# Substitutions in a minibinder against CutA

The target was the divalent-cation tolerance protein CutA from Xanthobacter.

Target sequence: MQPRLVYTTFPAREAAEEVARALVEARLVACANILPGMVSIYRWAGQVERADEVVMILKTTSARASDVVEAVRARHPYEVPAILVLPVEGGLAAYLGWIGAEVADEPA

Starting minibinder: GLSVEEKKELLKKLAKELRELAERFKKEKERTGKDNEELKKQIFAKMREINHIAIQAGVDKEYAPLDKESLQALYGSKRR

Backbone model:
Amino acid sequence: MQPRLVYTTFPAREAAEEVARALVEARLVACANILPGMVSIYRWAGQVERADEVVMILKTTSARASDVVEAVRARHPYEVPAILVLPVEGGLAAYLGWIGAEVADEPA
Amino acid sequence: GLSVEEKKELLKKLAKELRELAERFKKEKERTGKDNEELKKQIFAKMREINHIAIQAGVDKEYAPLDKESLQALYGSKRR
Repeated sequence: MQPRLVYTTFPAREAAEEVARALVEARLVACANILPGMVSIYRWAGQVERADEVVMILKTTSARASDVVEAVRARHPYEVPAILVLPVEGGLAAYLGWIGAEVADEPA
Repeated sequence: GLSVEEKKELLKKLAKELRELAERFKKEKERTGKDNEELKKQIFAKMREINHIAIQAGVDKEYAPLDKESLQALYGSKRR
């Protein structure tokens, strides 16, 4: 088991919460952290845009990370959402073990 | 309980109901300019029910019955 973070952003807290509930219940992720108050500055269709968004960080395993990406994508209001998989170099052993214990190795 | 096949059939029925609720929400929002909060709550409740059953049937990672337009309307997204 190798731990992974999945970084993703949403236009609204409600959207992030509904996706988080579904993924935790499915045991695709051990938990989700939702951070409000994020401002996105980005170029889209030739224009620099500003949006108020939230960040969601999902904690999962290397075995399930691709499933998490697809599950988030399928439930996301954007056509091309930011969904990034990040390695976890290390951490508190007990916490990393908990992530591995909560995330199912395969679909239910 | 229900068999996996029975759960999949129930999911088809619930998905149709969800899409109908989402369509009503979109049309009412277009007409009034405001979210119908009661209808929104019904949509969320139906989504959670669907997710629960999809997990039990082993189809949870691919089962997402609302299209992007409906999700955008539901969450107030201006970005595609």

All structures and binding outcomes described here were computed, and none was measured experimentally.

## Phe44→His

With Phe44→His, in the binder's second helix, the design was predicted to bind better. Both rings lay against target Glu14 and Glu18, so the contacts alone did not explain the gain. A polar imidazole may simply be a better neighbor for carboxylates than a phenyl ring. This design became the reference, the best so far and the base for further substitutions.

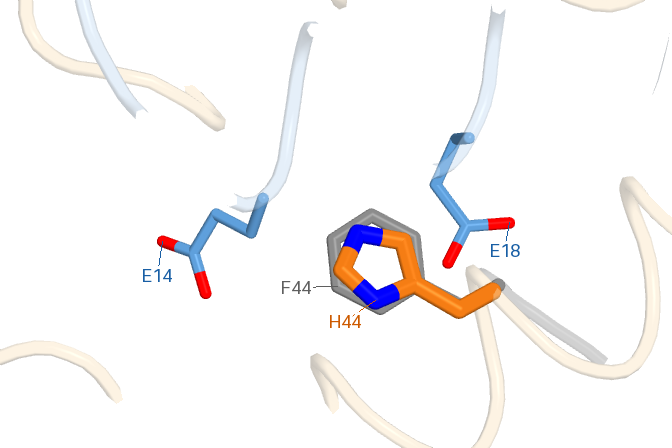
Phe44→His, with the old side chain in gray, the new one in orange, and target Glu14 and Glu18 in blue. Here and below, any dashes link polar atoms that lie close in one sampled model; the text follows the consensus of the predictions, so the two can differ.

## Arg48→Leu + Gln72→Ile

Arg48→Leu + Gln72→Ile ranked far lower and was dropped. In the reference, binder Arg48 formed a salt bridge with target Glu18, while Gln72, on the binder's third helix, hydrogen-bonded to the backbone of target Pro77. The variant could not be placed reliably on the target. Aliphatic side chains can make neither interaction, but either substitution could have been responsible.

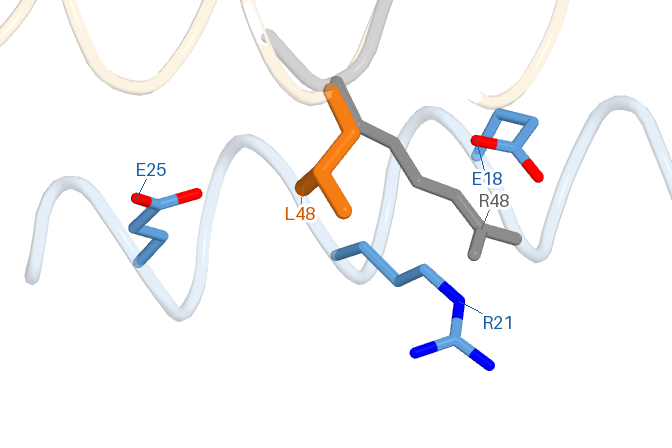
Arg48→Leu overlaid on the reference pose, near target Glu18, Arg21 and Glu25.

## Lys61→Arg + Arg80→Glu

The modelled interface deteriorated with Lys61→Arg + Arg80→Glu, and the reference stood. Binder Arg61 preserved the lysine's salt bridge to target Asp67 and also touched target Pro107. At the binder's C-terminus, Glu80 made no lasting contact, whereas Arg80 had shared a backbone hydrogen bond with target Glu79. Neighboring tail contacts changed too, suggesting a disturbed tail, although the two substitutions were not tested separately.

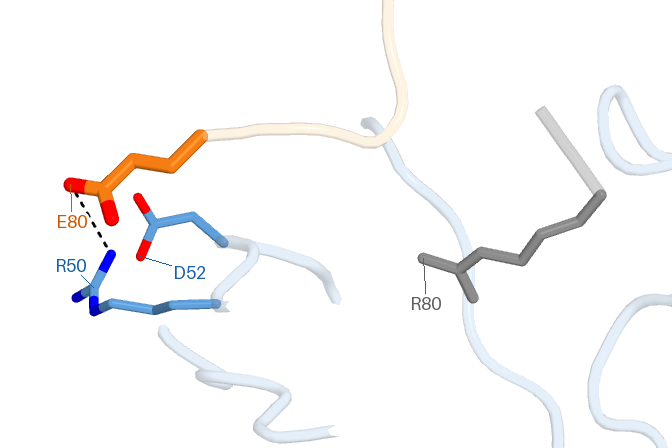
Arg80→Glu near target Arg50 and Asp52, with the old binder overlaid on the new pose.

## Asn51→Leu

Asn51→Leu was computed to be strongly unfavorable and was not kept. The asparagine, on the binder's second helix, had rested against target Ala22; with leucine, no dependable binding mode emerged. The two residues are similar in size, which pointed to a need for the polar amide.

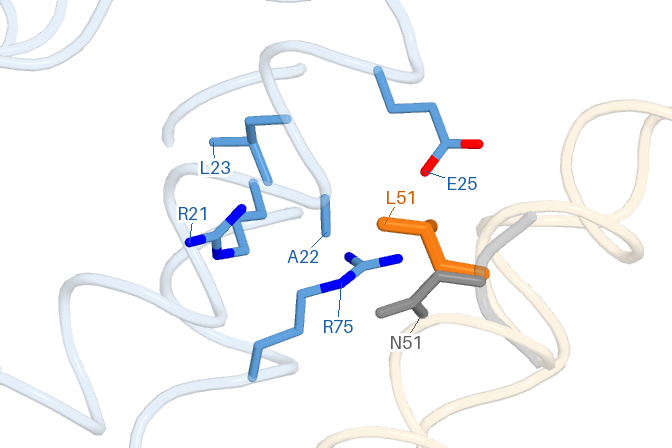
Asn51→Leu overlaid on the reference pose, near target Ala22, Glu25 and Arg75.

## Lys68→Val

The Lys68→Val design was predicted to bind far worse and was discarded. From the binder's third helix, Lys68 had hydrogen-bonded to the target backbone at Arg73, His76 and Tyr78. The variant's placement was uncertain. A lysine ammonium group suits the exposed carbonyls where a target helix ends, and a short, nonpolar valine presumably removed that anchor.

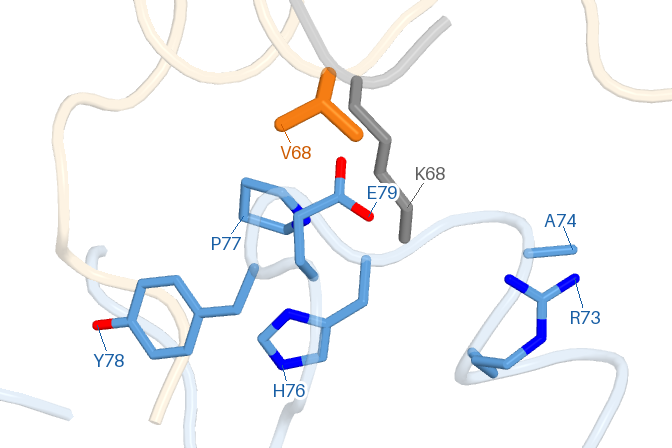
Lys68→Val overlaid on the reference pose, near target Arg73, His76 and Tyr78.

## Ile55→Leu + Gln72→Arg

Ile55→Leu + Gln72→Arg improved the modelled interface, and both entered the reference. Binder Ile55 had contacted target Glu25 and Ala26, whereas leucine lay against target Ala22, Ala26 and Arg75. Binder Arg72 retained the hydrogen bond to the target's Pro77 backbone and added a salt bridge to its Glu79. Meanwhile, target Arg75 traded a hydrogen bond with binder Asp60 for one with binder Asn51. Better packing, the new charge pair or both could have contributed.

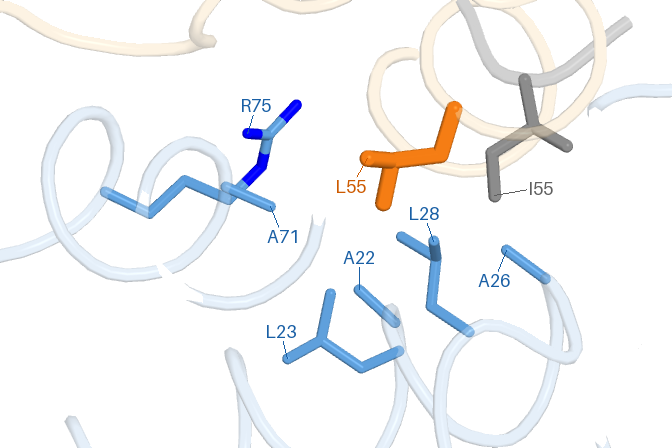
Ile55→Leu near target Ala22, Ala26 and Arg75, with the old binder overlaid on the new pose.

## Gln56→Tyr + Arg79→Phe

Combining Gln56→Tyr + Arg79→Phe gave a design that ranked far lower, so neither was retained. Binder Gln56 had made a backbone hydrogen bond with target Ala108. Binder Arg79 had lain against target Tyr42 and Tyr78 while pairing with target Glu53. No convincing complex formed in the prediction. Phenylalanine cannot replace that salt bridge, a plausible cost, though the tyrosine may have shared the blame.

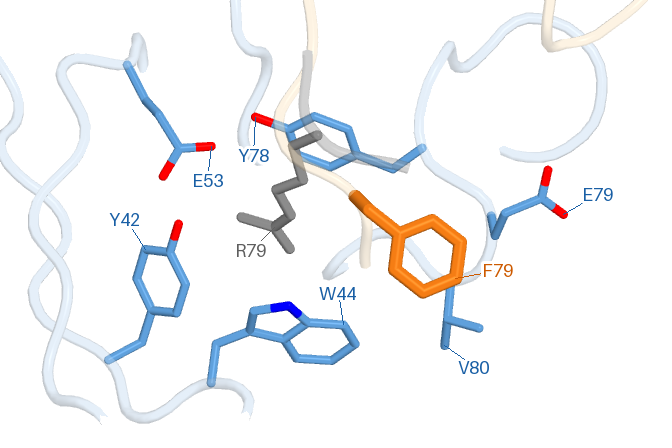
Arg79→Phe among target Tyr42, Trp44, Glu53 and Tyr78.

## Asn51→Tyr

With Asn51→Tyr the modelled interface deteriorated sharply, and asparagine stayed. Tyrosine still contacted target Ala22 and Arg75 but lacked the hydrogen bond to Arg75. Binder Leu55 lost touch with both residues, and binder Leu71 with that arginine. The bulky ring apparently disrupted its neighbors' packing.

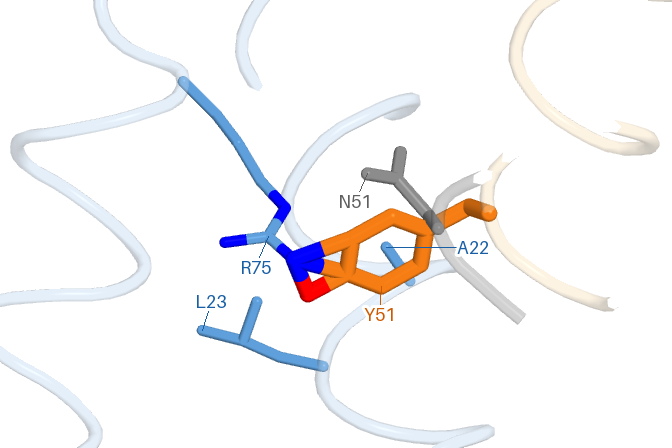
Asn51→Tyr beside target Ala22, Leu23 and Arg75.

## Asp60→Trp

Asp60→Trp was computed to be roughly neutral and was not carried forward. On the binder's third helix, aspartate had only grazed target Ala71 and Arg75. Tryptophan settled against these and target Ala22, Leu23, Ala26 and Leu28. However, binder Asn51 lost its hydrogen bond, and binder Leu55 exchanged target Ala22 and Arg75 for Glu25. The new hydrophobic contact may only have made up for what it displaced.

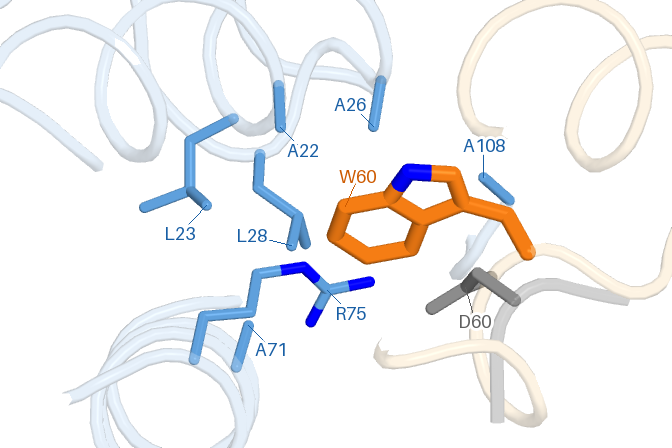
Asp60→Trp near target Leu23, Leu28, Ala71 and Arg75, with the old binder overlaid on the new pose.

## Leu55→Lys

Leu55→Lys was predicted to bind much worse, leaving the reference unchanged. Leucine had covered target Ala22, Ala26 and Arg75, and the lysine variant found no well-defined position. A positive charge probably fitted poorly between small nonpolar residues and an arginine.

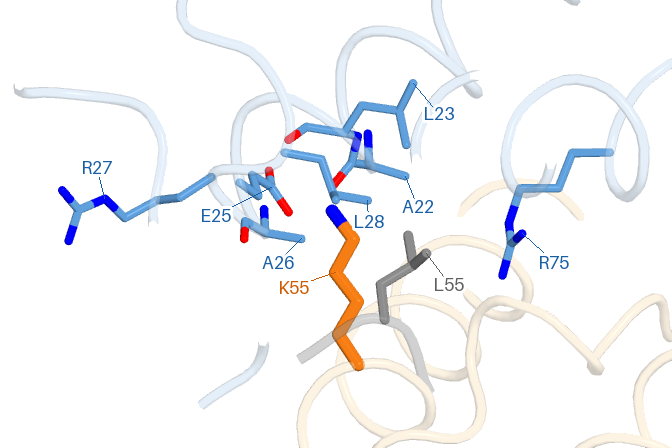
Leu55→Lys overlaid on the reference pose, near target Ala22, Ala26 and Arg75.

## Tyr75→Arg

The binder substitution Tyr75→Arg ranked far lower and was rejected. The tyrosine, late in the third helix, had rested on target Glu14 and Ala15. Arginine might have paired with that glutamate, yet no trustworthy pose resulted. The site seemed to need the ring's flat surface more than a complementary charge.

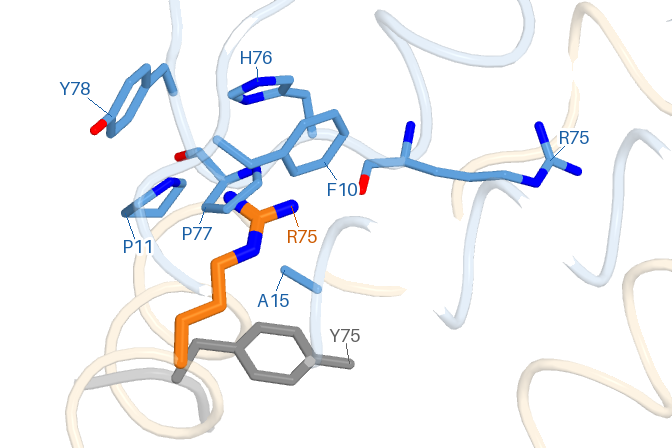
Binder Tyr75→Arg overlaid on the reference pose, near target Pro11, Ala15 and Pro77.

## Arg48→Glu

The charge reversal Arg48→Glu was computed to be highly unfavorable, and arginine remained. Binder Arg48 had paired with target Glu18 while lying against the like-charged target Arg21. Glutamate could in principle have suited Arg21, but the binder no longer docked convincingly. Replacing attraction to Glu18 with repulsion likely outweighed any benefit.

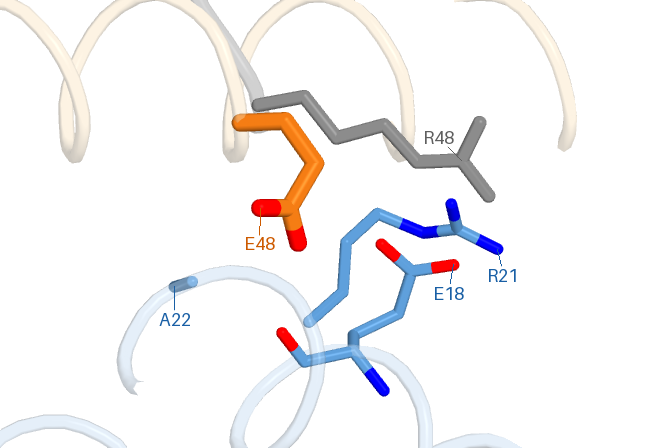
Arg48→Glu overlaid on the reference pose, near target Glu18, Arg21 and Ala22.

## Asn51→Met

Asn51→Met ranked far below the reference and was set aside. Methionine kept contact with target Ala22 and Arg75 and reached target Leu23, but gave up the hydrogen bond. Binder Leu55 lost target Ala22 and Arg75, and binder Ala64 lost target Ala74. As with tyrosine, a larger, less polar residue seemed to unsettle the surrounding fit.

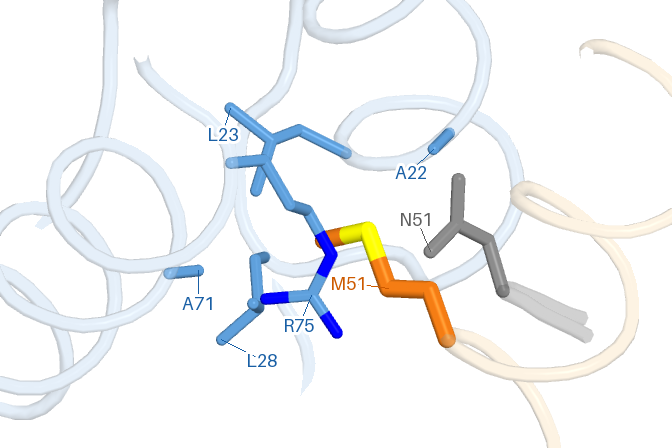
Asn51→Met beside target Ala22, Leu23 and Arg75.

## Asn51→Val

The design carrying Asn51→Val was predicted to bind far worse and was not adopted. Its placement was too uncertain to compare with asparagine's contacts at target Ala22 and Arg75. Because valine is small, bulk alone could hardly explain this position's intolerance; loss of the amide was the common feature.

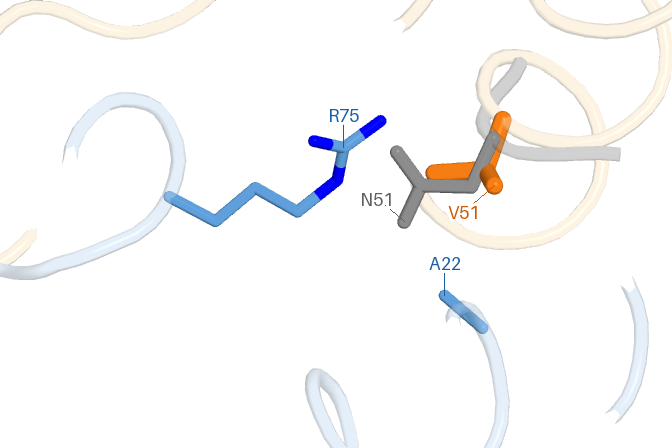
Asn51→Val beside target Ala22 and Arg75.

## Arg48→Met

Arg48→Met made the modelled interface deteriorate severely, so the reference held. Methionine offers a long chain that might lie along target Arg21, as arginine did, but no charge for target Glu18. The binding mode became unresolved, suggesting that a flexible nonpolar chain was insufficient here.

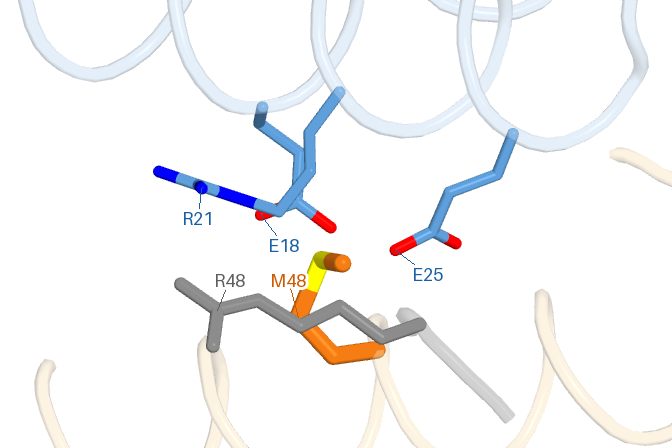
Arg48→Met beside target Glu18, Arg21 and Glu25.

## Ser77→Ala

Ser77→Ala, in the binder's tail, ranked about level with the reference, which kept serine. Both residues touched target Pro11, so the hydroxyl appeared dispensable. The salt bridge to target Glu53 passed from binder Arg79 to binder Arg80, hinting that the tail had comparable alternative arrangements.

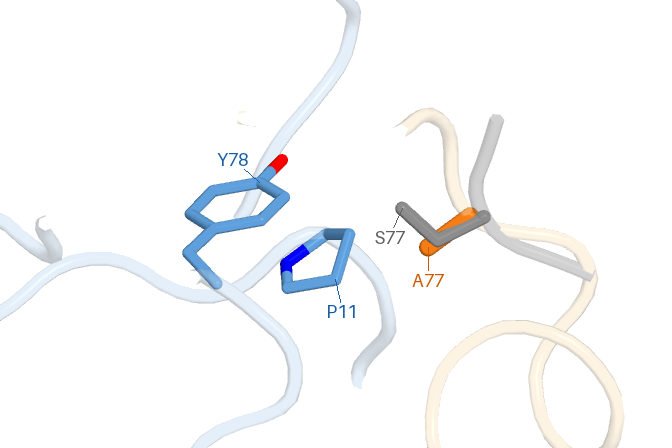
Ser77→Ala beside target Pro11 and Tyr78.

## Asp67→Glu

The binder substitution Asp67→Glu was computed to be favorable and joined the reference. Aspartate, on the third helix, had made no persistent target contact, whereas glutamate lay against target Arg75 and formed a salt bridge with it. The extra methylene probably supplied the necessary reach.

The pose also shifted, so the gain may not have been purely local. Binder His44 gained a hydrogen bond to target Glu18, and binder Arg48 added packing there. In exchange, binder Lys40 lost its salt bridge to target Glu14, binder Asn51 its hydrogen bond to target Arg75, and binder Leu55 its contact with target Ala22.

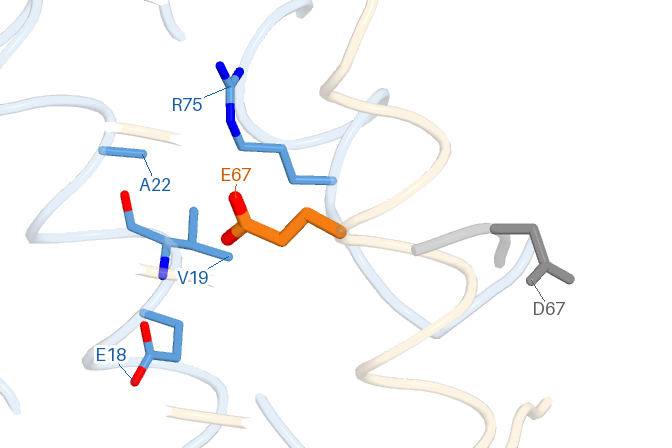
Asp67→Glu near target Val19, Ala22 and Arg75, with the old binder overlaid on the new pose.

## Ser77→Val

Ser77→Val left predicted binding essentially unchanged and was not taken up. In the shifted pose, both serine and valine merely brushed target Pro77, consistent with a peripheral position that contributed little.

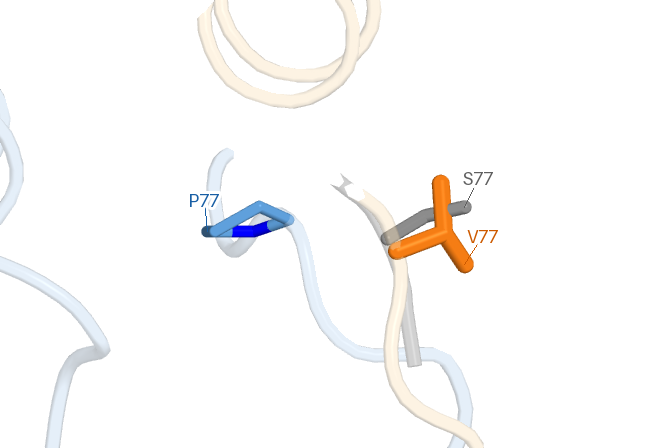
Binder Ser77→Val beside target Pro77.

## Arg48→Trp + Leu55→Asn

With Arg48→Trp + Leu55→Asn, the design ranked lower and did not replace the reference. Tryptophan stayed against target Arg21 but lost the salt bridge to target Glu18, while asparagine kept target Glu25 but lost Ala26. New polar contacts elsewhere, including salt bridges from binder Asp60 to target Arg75 and binder Arg72 to target Glu79, may have softened the loss. The cost could not be assigned to either substitution alone.

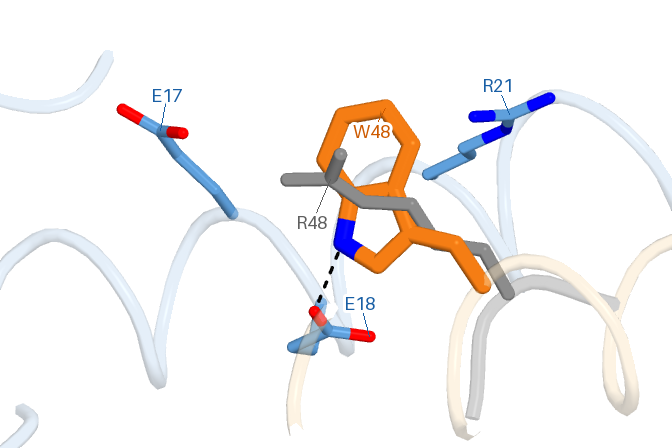
Arg48→Trp beside target Glu17, Glu18 and Arg21.

## Phe44→His + Ile55→Leu + Asp67→Glu + Gln72→Arg

The best design overall carried these four substitutions. It was predicted to bind far better than the starting minibinder, with a confidently modelled interface.

Final sequence: GLSVEEKKELLKKLAKELRELAERFKKEKERTGKDNEELKKQIHAKMREINHIALQAGVDKEYAPLEKESLRALYGSKRR

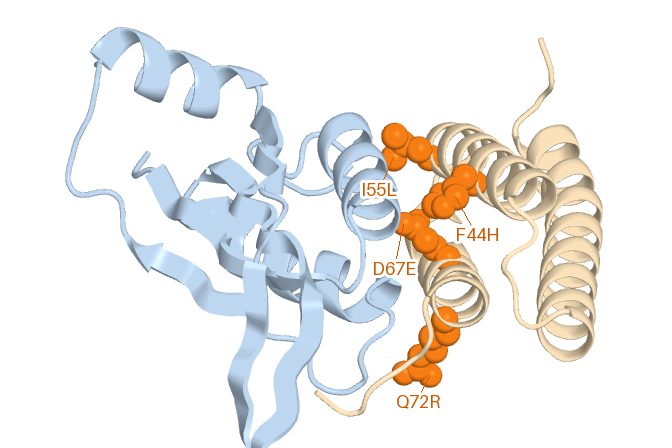
The final complex, with the target in pale blue, the binder in pale orange and the substituted side chains as orange spheres.

## What the predictions favored

On the binder's second helix, the predictions favored His44 and Arg48 facing target Glu18, one offering a hydrogen bond and the other a salt bridge. Position 51 preferred asparagine to every replacement tried. Its hydrogen-bond partner changed from target Arg75 to Glu25 in the final model, so a compact polar side chain seemed to matter more than one particular bond. Position 55 suited an aliphatic residue against target Ala26.

On the binder's third helix, the favored residues were Glu67, long enough to reach target Arg75, and Lys68 and Arg72, which donated hydrogen bonds to the target backbone at Arg73, His76 and Pro77. The benefit of binder Arg72 was never separated from that of Leu55. Binder Leu71 and the aromatic Tyr75 covered the nonpolar surface around target Ala15.

The models argued against removing the positive charge at binder position 48 or 68, placing hydrophobic or aromatic residues at 51, and introducing a positive charge at 55 or 75. Replacing the tail arginines also looked risky, although each was changed only alongside another substitution. Small substitutions at binder position 77 and extra hydrophobic bulk at 60 were tolerated but brought no predicted gain.